# Nanobody variants against Sulfobacillus sulfur reduction protein DsrE

Target, DsrE (possibly a single domain): MAKLLVLIVSGPNDPAKVKAGLGFSIVSQQSEQVDDVKICFFADGVEVLAPGAIQPFESLIHKVQELGIFTMACQLHAEQKHLDDVIRKEQPTIDLHYVGEDLVKALTEGYQFVSF

Starting nanobody, numbered sequentially along the chain: QVQLQESGGGLVQPGGSLRLSCAASGSDLNIDYAGWYRQTPGNQRELVATITSGGLTAYADSLKGRFTISRENAENTVYLQMNSLKPEDTAIYYCKYKIQVARIIDDVYWGQGTQVTVSS

Modelled complex:
Amino acid sequence: MAKLLVLIVSGPNDPAKVKAGLGFSIVSQQSEQVDDVKICFFADGVEVLAPGAIQPFESLIHKVQELGIFTMACQLHAEQKHLDDVIRKEQPTIDLHYVGEDLVKALTEGYQFVSF
Amino acid sequence: QVQLQESGGGLVQPGGSLRLSCAASGSDLNIDYAGWYRQTPGNQRELVATITSGGLTAYADSLKGRFTISRENAENTVYLQMNSLKPEDTAIYYCKYKIQVARIIDDVYWGQGTQVTVSS
């Protein structure tokens, strides 16, 4: 069965791609053909989590959390955009950390990557 | 290697109750997520209930109120309490575990299944 890592690299100025990534994660988590789903907000995608930008995506993010989909965000990109403190404060359920080595390990552990 | 053992299935009359158990073999398991699925002949497995390590539960809409999932962390065991059973609940019930082996990495295990039959 597939293990899926969904990279959301598009920012809030491309809401269709962000919503597609979140929606695909939800469909995949509910499919018997997908054993596990992880979500990573990466690159410009970390901007989605900022106050003032997150509102169009809040219902999808809530559903992701209800389904128990592990969701992370890249701390390096958040720091470069000066968003790390506010994301940590406002989105405590999202695992903000330096994801690079973990993503490389996930590749070697059978996670299939798809980016939006 | 982790193995899952379901138990508690069997034959029961309509309106009756059963409690399914799923125990994982092994020590020091970090069970991130567990769930129950069921399958009838000719159909795909369908979600029944899930529970996270933090205790967050989710249920199939048609089963809400009749079935309760719970977990006993000390014994690596997940339970499904099934009340007010109906003939359409007849299926093979499978447990699924996600065991965290690294920060963002889970290994996934399925049980062999236990038969539940609801009939007079």
């Amino acid at each position: 069965m597939a293990k899926l890592l969904v990279l959301i690299v598009s920012g809030p100025n491309d809401p269709a791609k962000v919503k597609a990534g979140l929606g695909f994660s939800i469909v995949s988590q509910q499919s018997e053909q997908v054993d596990d789903v992880k979500i990573c907000f990466f690159a410009d995608g970390v901007e989605v989590l900022a106050p003032g930008a997150i509102q169009p995506f809040e219902s999808l993010i809530h559903k992701v959390q209800e389904l128990g989909i592990f969701t992370m965000a890249c701390q390096l990109h958040a720091e470069q955009k000066h968003l790390d403190d506010v994301i940590r404060k406002e989105q405590p359920t999202i695992d903000l950390h330096y994801v690079g080595e973990d993503l490389v390990k996930a590749l070697t552990e059978g996670y299939q990557f798809v980016s939006f | 290697q982790v193995q899952l053992q379901e138990s508690g299935g069997g034959l029961v009359q309509p309106g009756g109750s059963l409690r399914l158990s799923c125990a994982a073999s092994g020590s020091d398991l970090n069970i991130d997520y567990a769930g129950w699925y069921r399958q009838t002949p000719g159909n795909q497995r369908e979600l029944v209930a899930t529970i996270t390590s933090g205790g967050l539960t989710a249920y199939a809409d048609s089963l809400k109120g009749r079935f309760t999932i719970s977990r006993e962390n000390a014994e690596n065991t997940v339970y499904l309490q099934m009340n007010s059973l109906k003939p359409e609940d007849t299926a093979i019930y499978y447990c699924k575990y996600k065991i965290q082996v690294a920060r963002i990495i889970d290994d996934v295990y399925w049980g062999q299944g236990t038969q539940v039959t609801v009939s007079s």

All structures and binding changes described here were computational predictions, not experimental observations.

## 1. Lys98Val

Lys98, in the binder's CDR3, packed against target Asp36 and formed a salt bridge with it. On mutation to valine, predicted binding was reduced, and the starting design remained the running best. Val98 only grazed target Asp35 and Asp36. Binder Asp32 gained a salt bridge to target Lys38, and binder Tyr33 gained hydrogen bonds to target Gln29 and Asp36, but these apparently did not repay the lost charge pair.

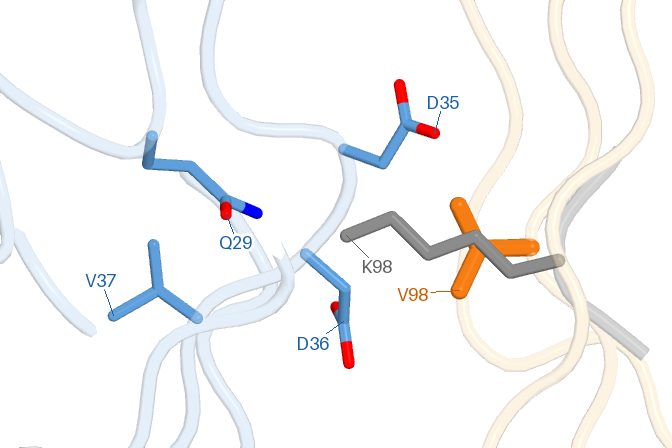
Lys98Val near target Gln29, Asp35 and Asp36, with the old side chain in gray, the new one in orange and target residues in blue. Only one of the repeated predictions is pictured each time, with dashes for its possible hydrogen bonds; the discussion ignores those that don't recur across predictions.

## 2. Asp32Trp, Lys98Val, Asp106Ser and Asp107Ala

In the binder, CDR1 Asp32 barely reached target Lys38, while CDR3 Lys98 paired with target Asp36 and Asp107 brushed target Lys3. Binder Asp106 hydrogen-bonded through its backbone to target Lys3 and Tyr111 and formed a salt bridge with Lys38, but lay close to the like charge of Asp36. The modelled interface improved, and this variant became the running best.

Trp32 packed on target Phe70 and hydrogen-bonded to the backbone of Gly68. Ser106 kept the backbone bonds and hydrogen-bonded to target Lys38, while Val98 and Ala107 made little or no contact. Binder Tyr33 also engaged target Gln29 and Gly68, and binder Leu56 met target Gln65. Because Lys98Val alone had been disfavored, the gain probably arose among the other mutations, perhaps from aromatic packing and relief of charge repulsion.

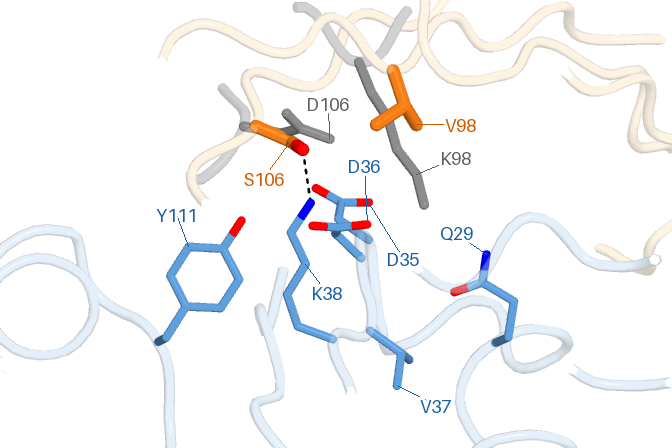
Asp106Ser and Lys98Val with target Asp35, Asp36, Lys38 and Tyr111.

## 3. Ile104Tyr

Binder Ile104, in CDR3, packed against target Phe70, Met72, Asp102 and Leu103. The tyrosine variant was strongly disfavored by the calculation and was discarded. No reliable binding geometry emerged, suggesting that this largely hydrophobic site could not accommodate a longer, rigid ring with a polar tip.

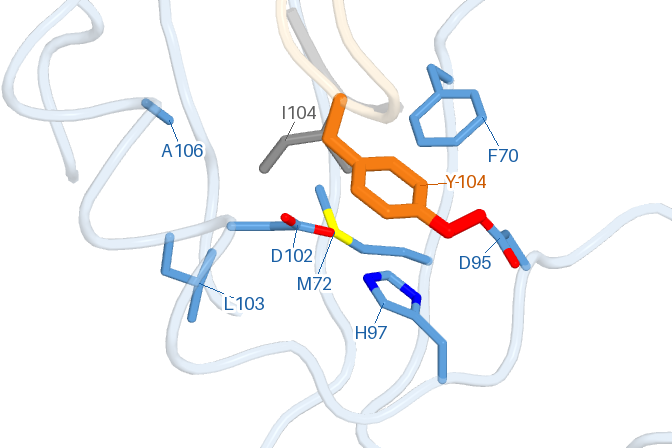
Ile104Tyr among target Phe70, Met72, Asp102 and Leu103.

## 4. Gln100Pro

Gln100 of the binder's CDR3 lay just within reach of target Phe70. Predicted binding was essentially unchanged with proline, and the running best stayed as it was. Pro100 made no persistent contact. The glutamine probably contributed little, and the loop seemed to tolerate proline's restricted backbone.

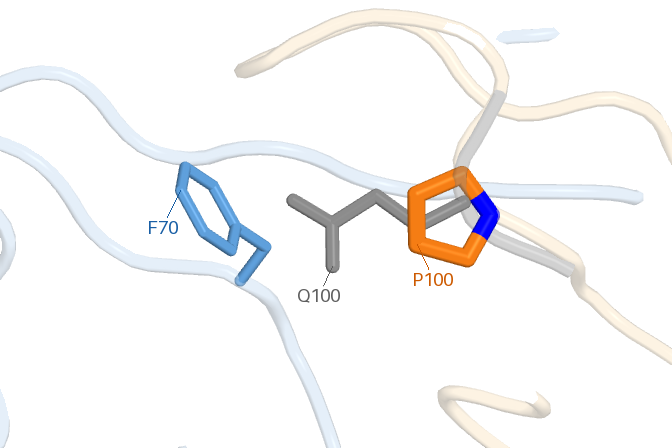
Gln100Pro beside target Phe70.

## 5. Tyr33Ser

Binder Tyr33, in CDR1, hydrogen-bonded to target Gln29 and packed on Gln29 and Gly68. The calculation favored serine, and the mutation was carried forward. Ser33 had no lasting contact with the target, but the binder's framework Leu47 now packed on target Gln30. Removing the ring may have let the framework settle more comfortably, although the contacts alone did not establish why the exchange helped.

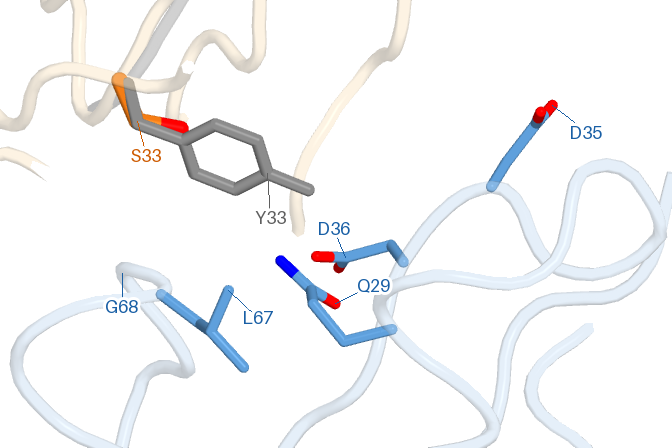
Tyr33Ser near target Gln29, Leu67 and Gly68.

## 6. Thr52Trp and Arg103Lys

Binder Thr52, in CDR2, skimmed target Gln65, Glu66 and Gly68. In CDR3, Arg103 formed a salt bridge with target Asp95 and packed on His97. Predicted binding fell sharply, and neither mutation was kept. The complex could not be modelled with confidence. Tryptophan may have been too large, or lysine may have lacked the reach and flat guanidinium group of arginine; the effects could not be separated.

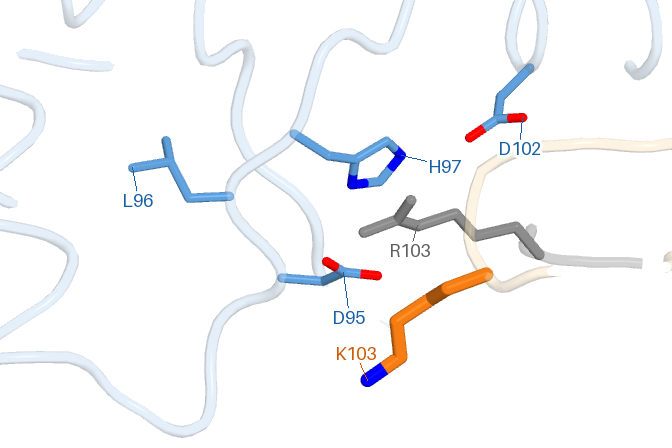
Arg103Lys with target Asp95, His97 and Asp102.

## 7. Gln100His and Ser106Tyr

Both mutations fell in the binder's CDR3, where Gln100 grazed target Phe70 and Ser106 hydrogen-bonded to target Lys3, Tyr111 and Lys38. The modelled interface deteriorated severely, leaving the running best in place. No dependable pose was obtained. Crowding by tyrosine at the closely held position 106 was a plausible cause, though the histidine could not be excluded.

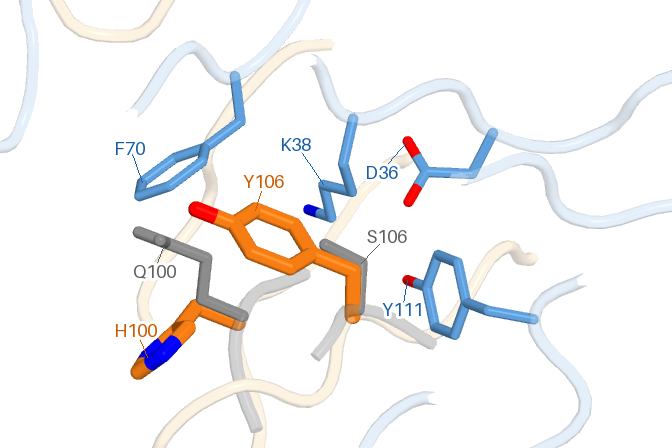
Ser106Tyr and Gln100His, laid onto the earlier design's pose, near target Asp36, Lys38, Phe70 and Tyr111.

## 8. Thr50Trp, Ala58Val, Gln100Asn and Ile105Arg

In the binder's CDR2, Thr50 lightly touched target Glu66 and Leu67, and Ala58 packed on Glu66. In CDR3, Gln100 brushed target Phe70, and Ile105 rested on target Ala106, Glu109 and Tyr111. This combination was heavily disfavored by the calculation and was dropped. Its placement on the target was uncertain. Added bulk in CDR2 or a charge in place of the isoleucine's nonpolar surface could each have disrupted the fit.

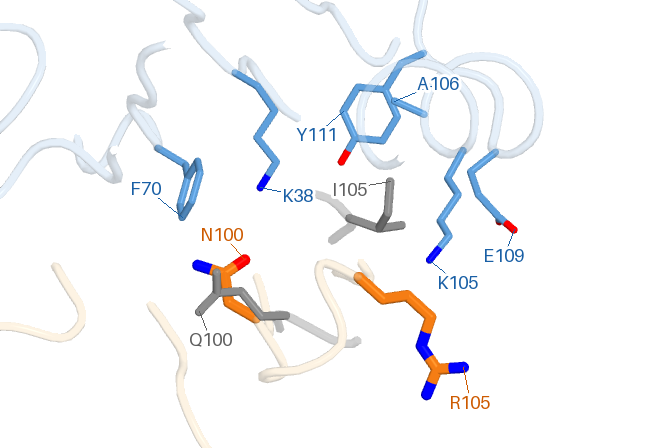
Ile105Arg and Gln100Asn, laid onto the earlier design's pose, with target Phe70, Ala106, Glu109 and Tyr111.

## 9. Gln100Glu and Ile105Phe

This variant changed the same CDR3 pair: binder Gln100, at the edge of target Phe70, and Ile105, seated against target Ala106, Glu109 and Tyr111. Predicted binding was greatly reduced, and the running best was retained. The model found no convincing arrangement. Phenylalanine preserved hydrophobicity, so its shape may have been the difficulty, although the new negative charge at position 100 might also have mattered.

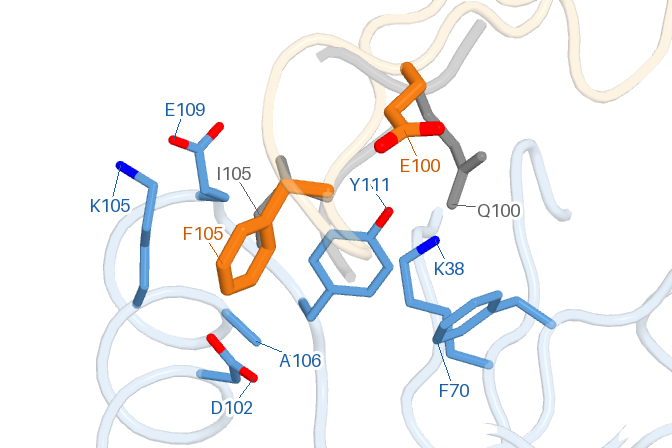
Ile105Phe and Gln100Glu near target Phe70, Ala106, Glu109 and Tyr111.

## 10. Leu56His and Ile104Thr

Binder Leu56, in CDR2, packed on target Gln65 and Glu66, while CDR3 Ile104 occupied the site lined by target Phe70, Met72, Asp102 and Leu103. The modelled interface deteriorated markedly, and the variant was set aside.

His56 held no steady contact. Thr104 still packed on target Met72 and Asp102 and hydrogen-bonded to the Asp102 backbone, but no longer packed on Phe70 or Leu103. Binder Leu47 also lost target Gln30. New contacts from binder Arg103 to target Asp102 and from binder Ser106 to target Asp36 apparently could not offset the lost nonpolar packing.

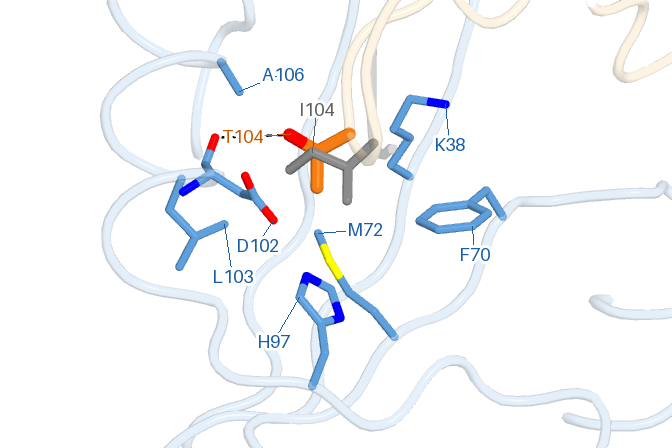
Ile104Thr among target Phe70, Met72, Asp102 and Leu103.

## 11. Leu56Phe and Arg103Ala

Binder Leu56 lay against the helical target residues Gln65 and Glu66, and binder Arg103 engaged Asp95 and His97 on a target strand. A large reduction in binding was predicted, so neither mutation was adopted. No trustworthy pose resulted. Alanine could not supply the salt bridge, a likely cost, but the phenylalanine may also have fitted poorly.

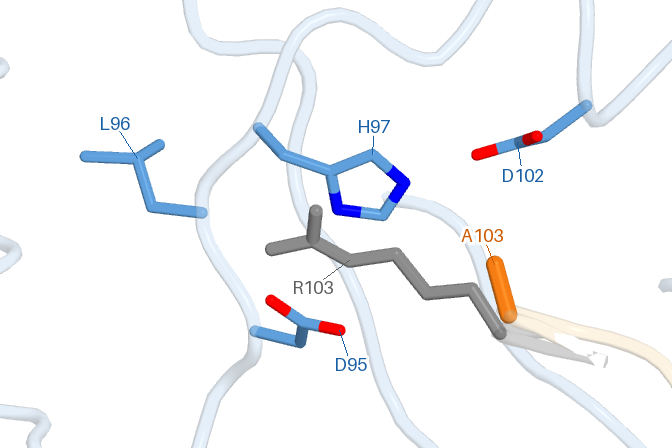
Arg103Ala beside target Asp95 and His97.

## 12. Ser33Leu and Gln100Pro

Binder Ser33 had no stable contact, and binder Gln100 only grazed target Phe70. Predicted binding improved, and this variant became the running best. Leu33 lightly touched target Gln29, Leu67 and Gly68, while Pro100 stayed clear of the target. Binder Arg45 lost its backbone hydrogen bond to target Glu32, and binder Ala58 its packing on target Glu66.

Proline alone had been neutral in an earlier background, which pointed tentatively to the leucine. It may have filled space without the bulk of tyrosine, but such slight contacts did not fully explain the gain.

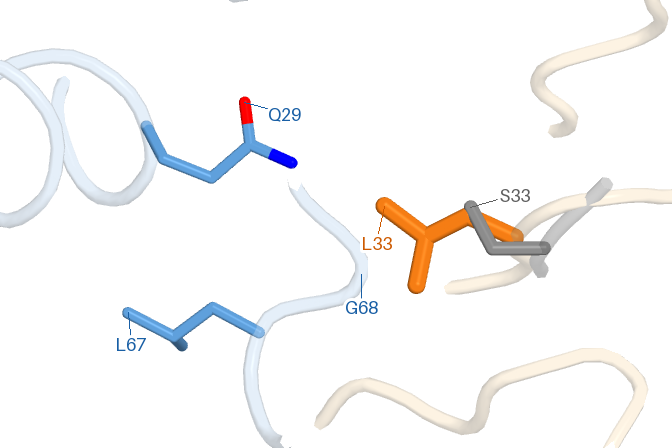
Ser33Leu with target Gln29, Leu67 and Gly68.

## 13. Leu33Asp

Binder Leu33 sat loosely against target Gln29, Leu67 and Gly68. With aspartate there, the modelled interface deteriorated greatly, and leucine was kept. Asp33 barely reached target Gly68. The neighboring binder Trp32 lost its hold on target Gly68 and Phe70, and binder Leu56 lost target Glu66. Since the small, polar serine had been tolerated, the likely problem was an unpartnered negative charge that unsettled CDR1.

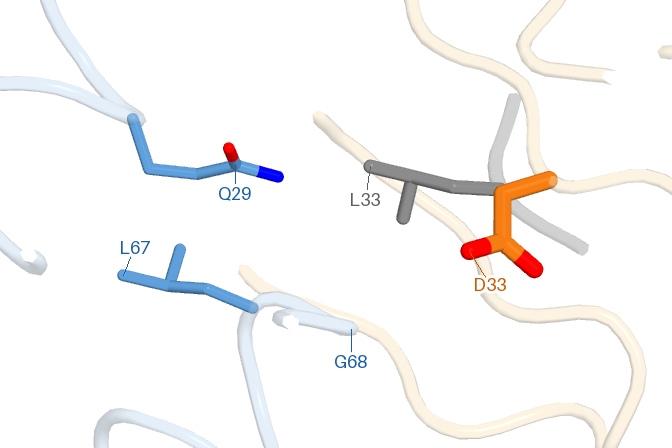
Leu33Asp with target Gln29, Leu67 and Gly68.

## 14. Ser106Glu

Binder Ser106 hydrogen-bonded to target Lys38 and, through its backbone, to target Lys3 and Tyr111. The calculation strongly disfavored glutamate, and the running best was unchanged.

Glu106 formed a salt bridge with target Lys38, but approached the like-charged Asp36 and lost the backbone bonds. Binder Ile104 lost packing on target Met72 and Leu103, and binder Lys96 on target Asp35, although Arg103 gained a salt bridge to target Asp102 and Ile104 a backbone bond to target Lys38. The starting aspartate had maintained the bonds to Lys3 and Tyr111 with the same charge, so glutamate's extra length probably displaced the loop.

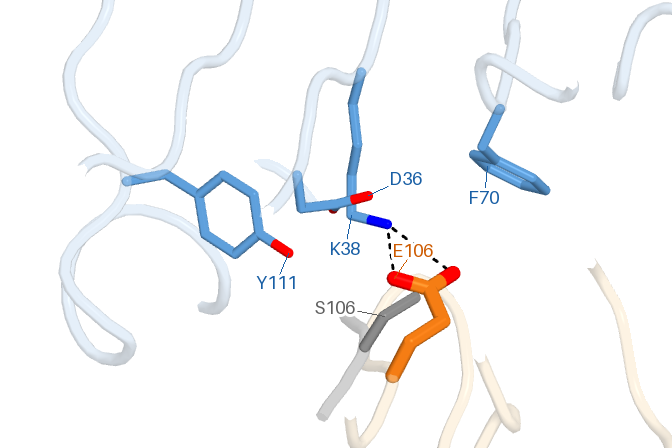
Ser106Glu with target Asp36, Lys38 and Tyr111.

## 15. Arg103Trp and Ser106Tyr

In the binder's CDR3, Arg103 contacted target Asp95 and His97, and Ser106 bonded to target Lys3, Lys38 and Tyr111. Predicted binding was much reduced, and both mutations were discarded. The variant had no well-defined pose, like the earlier one containing Tyr106. Crowding at that position and loss of the arginine's salt bridge were both plausible causes.

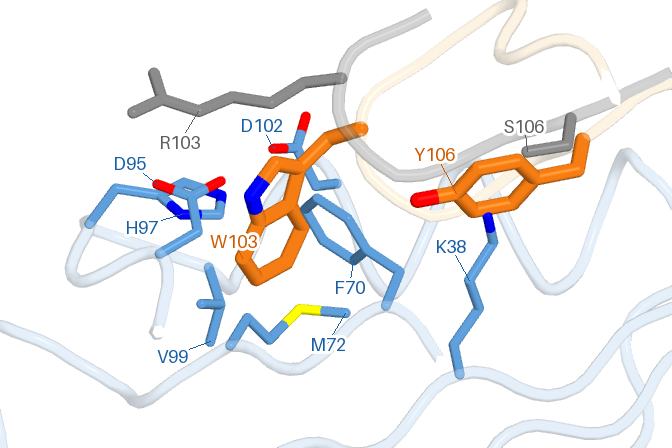
Ser106Tyr and Arg103Trp, laid onto the earlier design's pose, near target Lys38, Phe70, Asp95 and His97.

## 16. Ala58Gly and Arg103Leu

Binder Ala58 by now only brushed target Glu66 and Leu67, whereas binder Arg103 still paired with target Asp95 and packed on His97. The variant was disfavored by the calculation and was not carried forward. Gly58 barely reached target Glu66, and Leu103 kept the His97 packing without the salt bridge. Binder Leu33 gained packing on target Gly68, and binder Arg45 regained its backbone bond to target Glu32. The missing charge pair was the likeliest cost, though glycine's flexibility may have contributed.

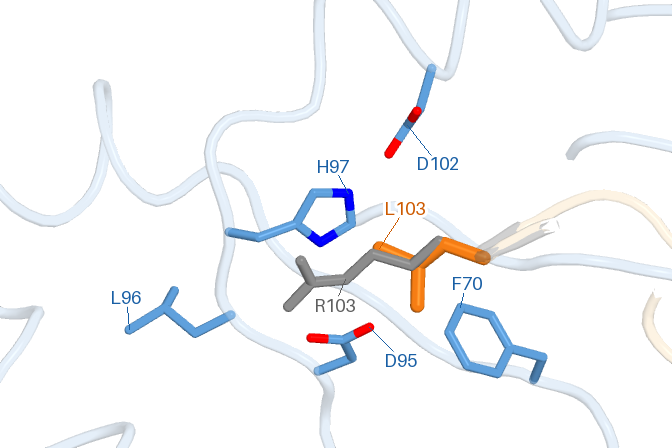
Arg103Leu beside target Asp95 and His97.

## Final design and what the target favors

The best design overall was variant 12, which differed from the start by Asp32Trp, Tyr33Leu, Lys98Val, Gln100Pro, Asp106Ser and Asp107Ala. Its interface was modelled with confidence, and its predicted binding was greatly improved over the start.

Final nanobody: QVQLQESGGGLVQPGGSLRLSCAASGSDLNIWLAGWYRQTPGNQRELVATITSGGLTAYADSLKGRFTISRENAENTVYLQMNSLKPEDTAIYYCKYVIPVARIISAVYWGQGTQVTVSS

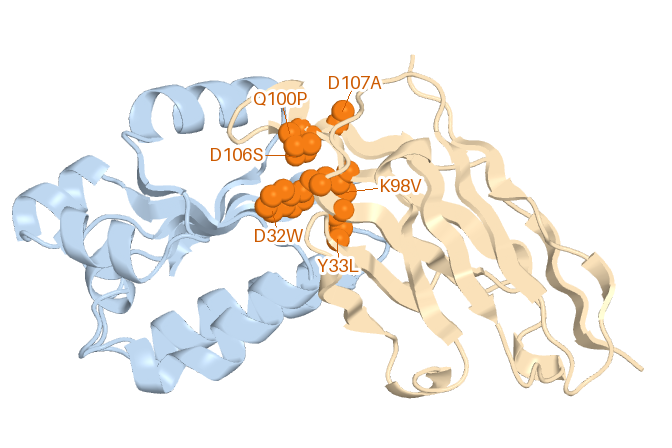
The final complex, with the target in pale blue, the binder in pale orange and side chains that differ from the start as orange spheres.

The predictions favored a closely fitting CDR3 segment at binder positions 103 to 106. They preferred arginine at 103, against target Asp95 and His97, and branched aliphatic side chains next to it: Ile104 on target Phe70, Met72, Asp102 and Leu103, and Ile105 on target Lys105, Ala106, Glu109 and Tyr111. A small, neutral serine at 106 suited the site between target Lys38 and Asp36, leaving its backbone bonded to target Lys3 and Tyr111.

Outside this segment, the favored design placed Trp32 against target Gly68 and Phe70, a modest uncharged side chain at 33, and Leu56 on target Gln65 and Glu66. Binder Lys96, Val108 and Trp110 gathered around target Asp35, Gln44 and Arg45 met target Glu32, and Leu47 met target Gln30; these positions were never varied.

The clearest changes to avoid, according to the predictions, were tyrosine at binder position 104, aspartate at 33 and glutamate at 106. Every variant that replaced Arg103 or Ile105, or enlarged a CDR2 side chain, was also disfavored, although always alongside other mutations. Throughout, new polar contacts did not appear to compensate for disturbing the packing and backbone bonds of CDR3.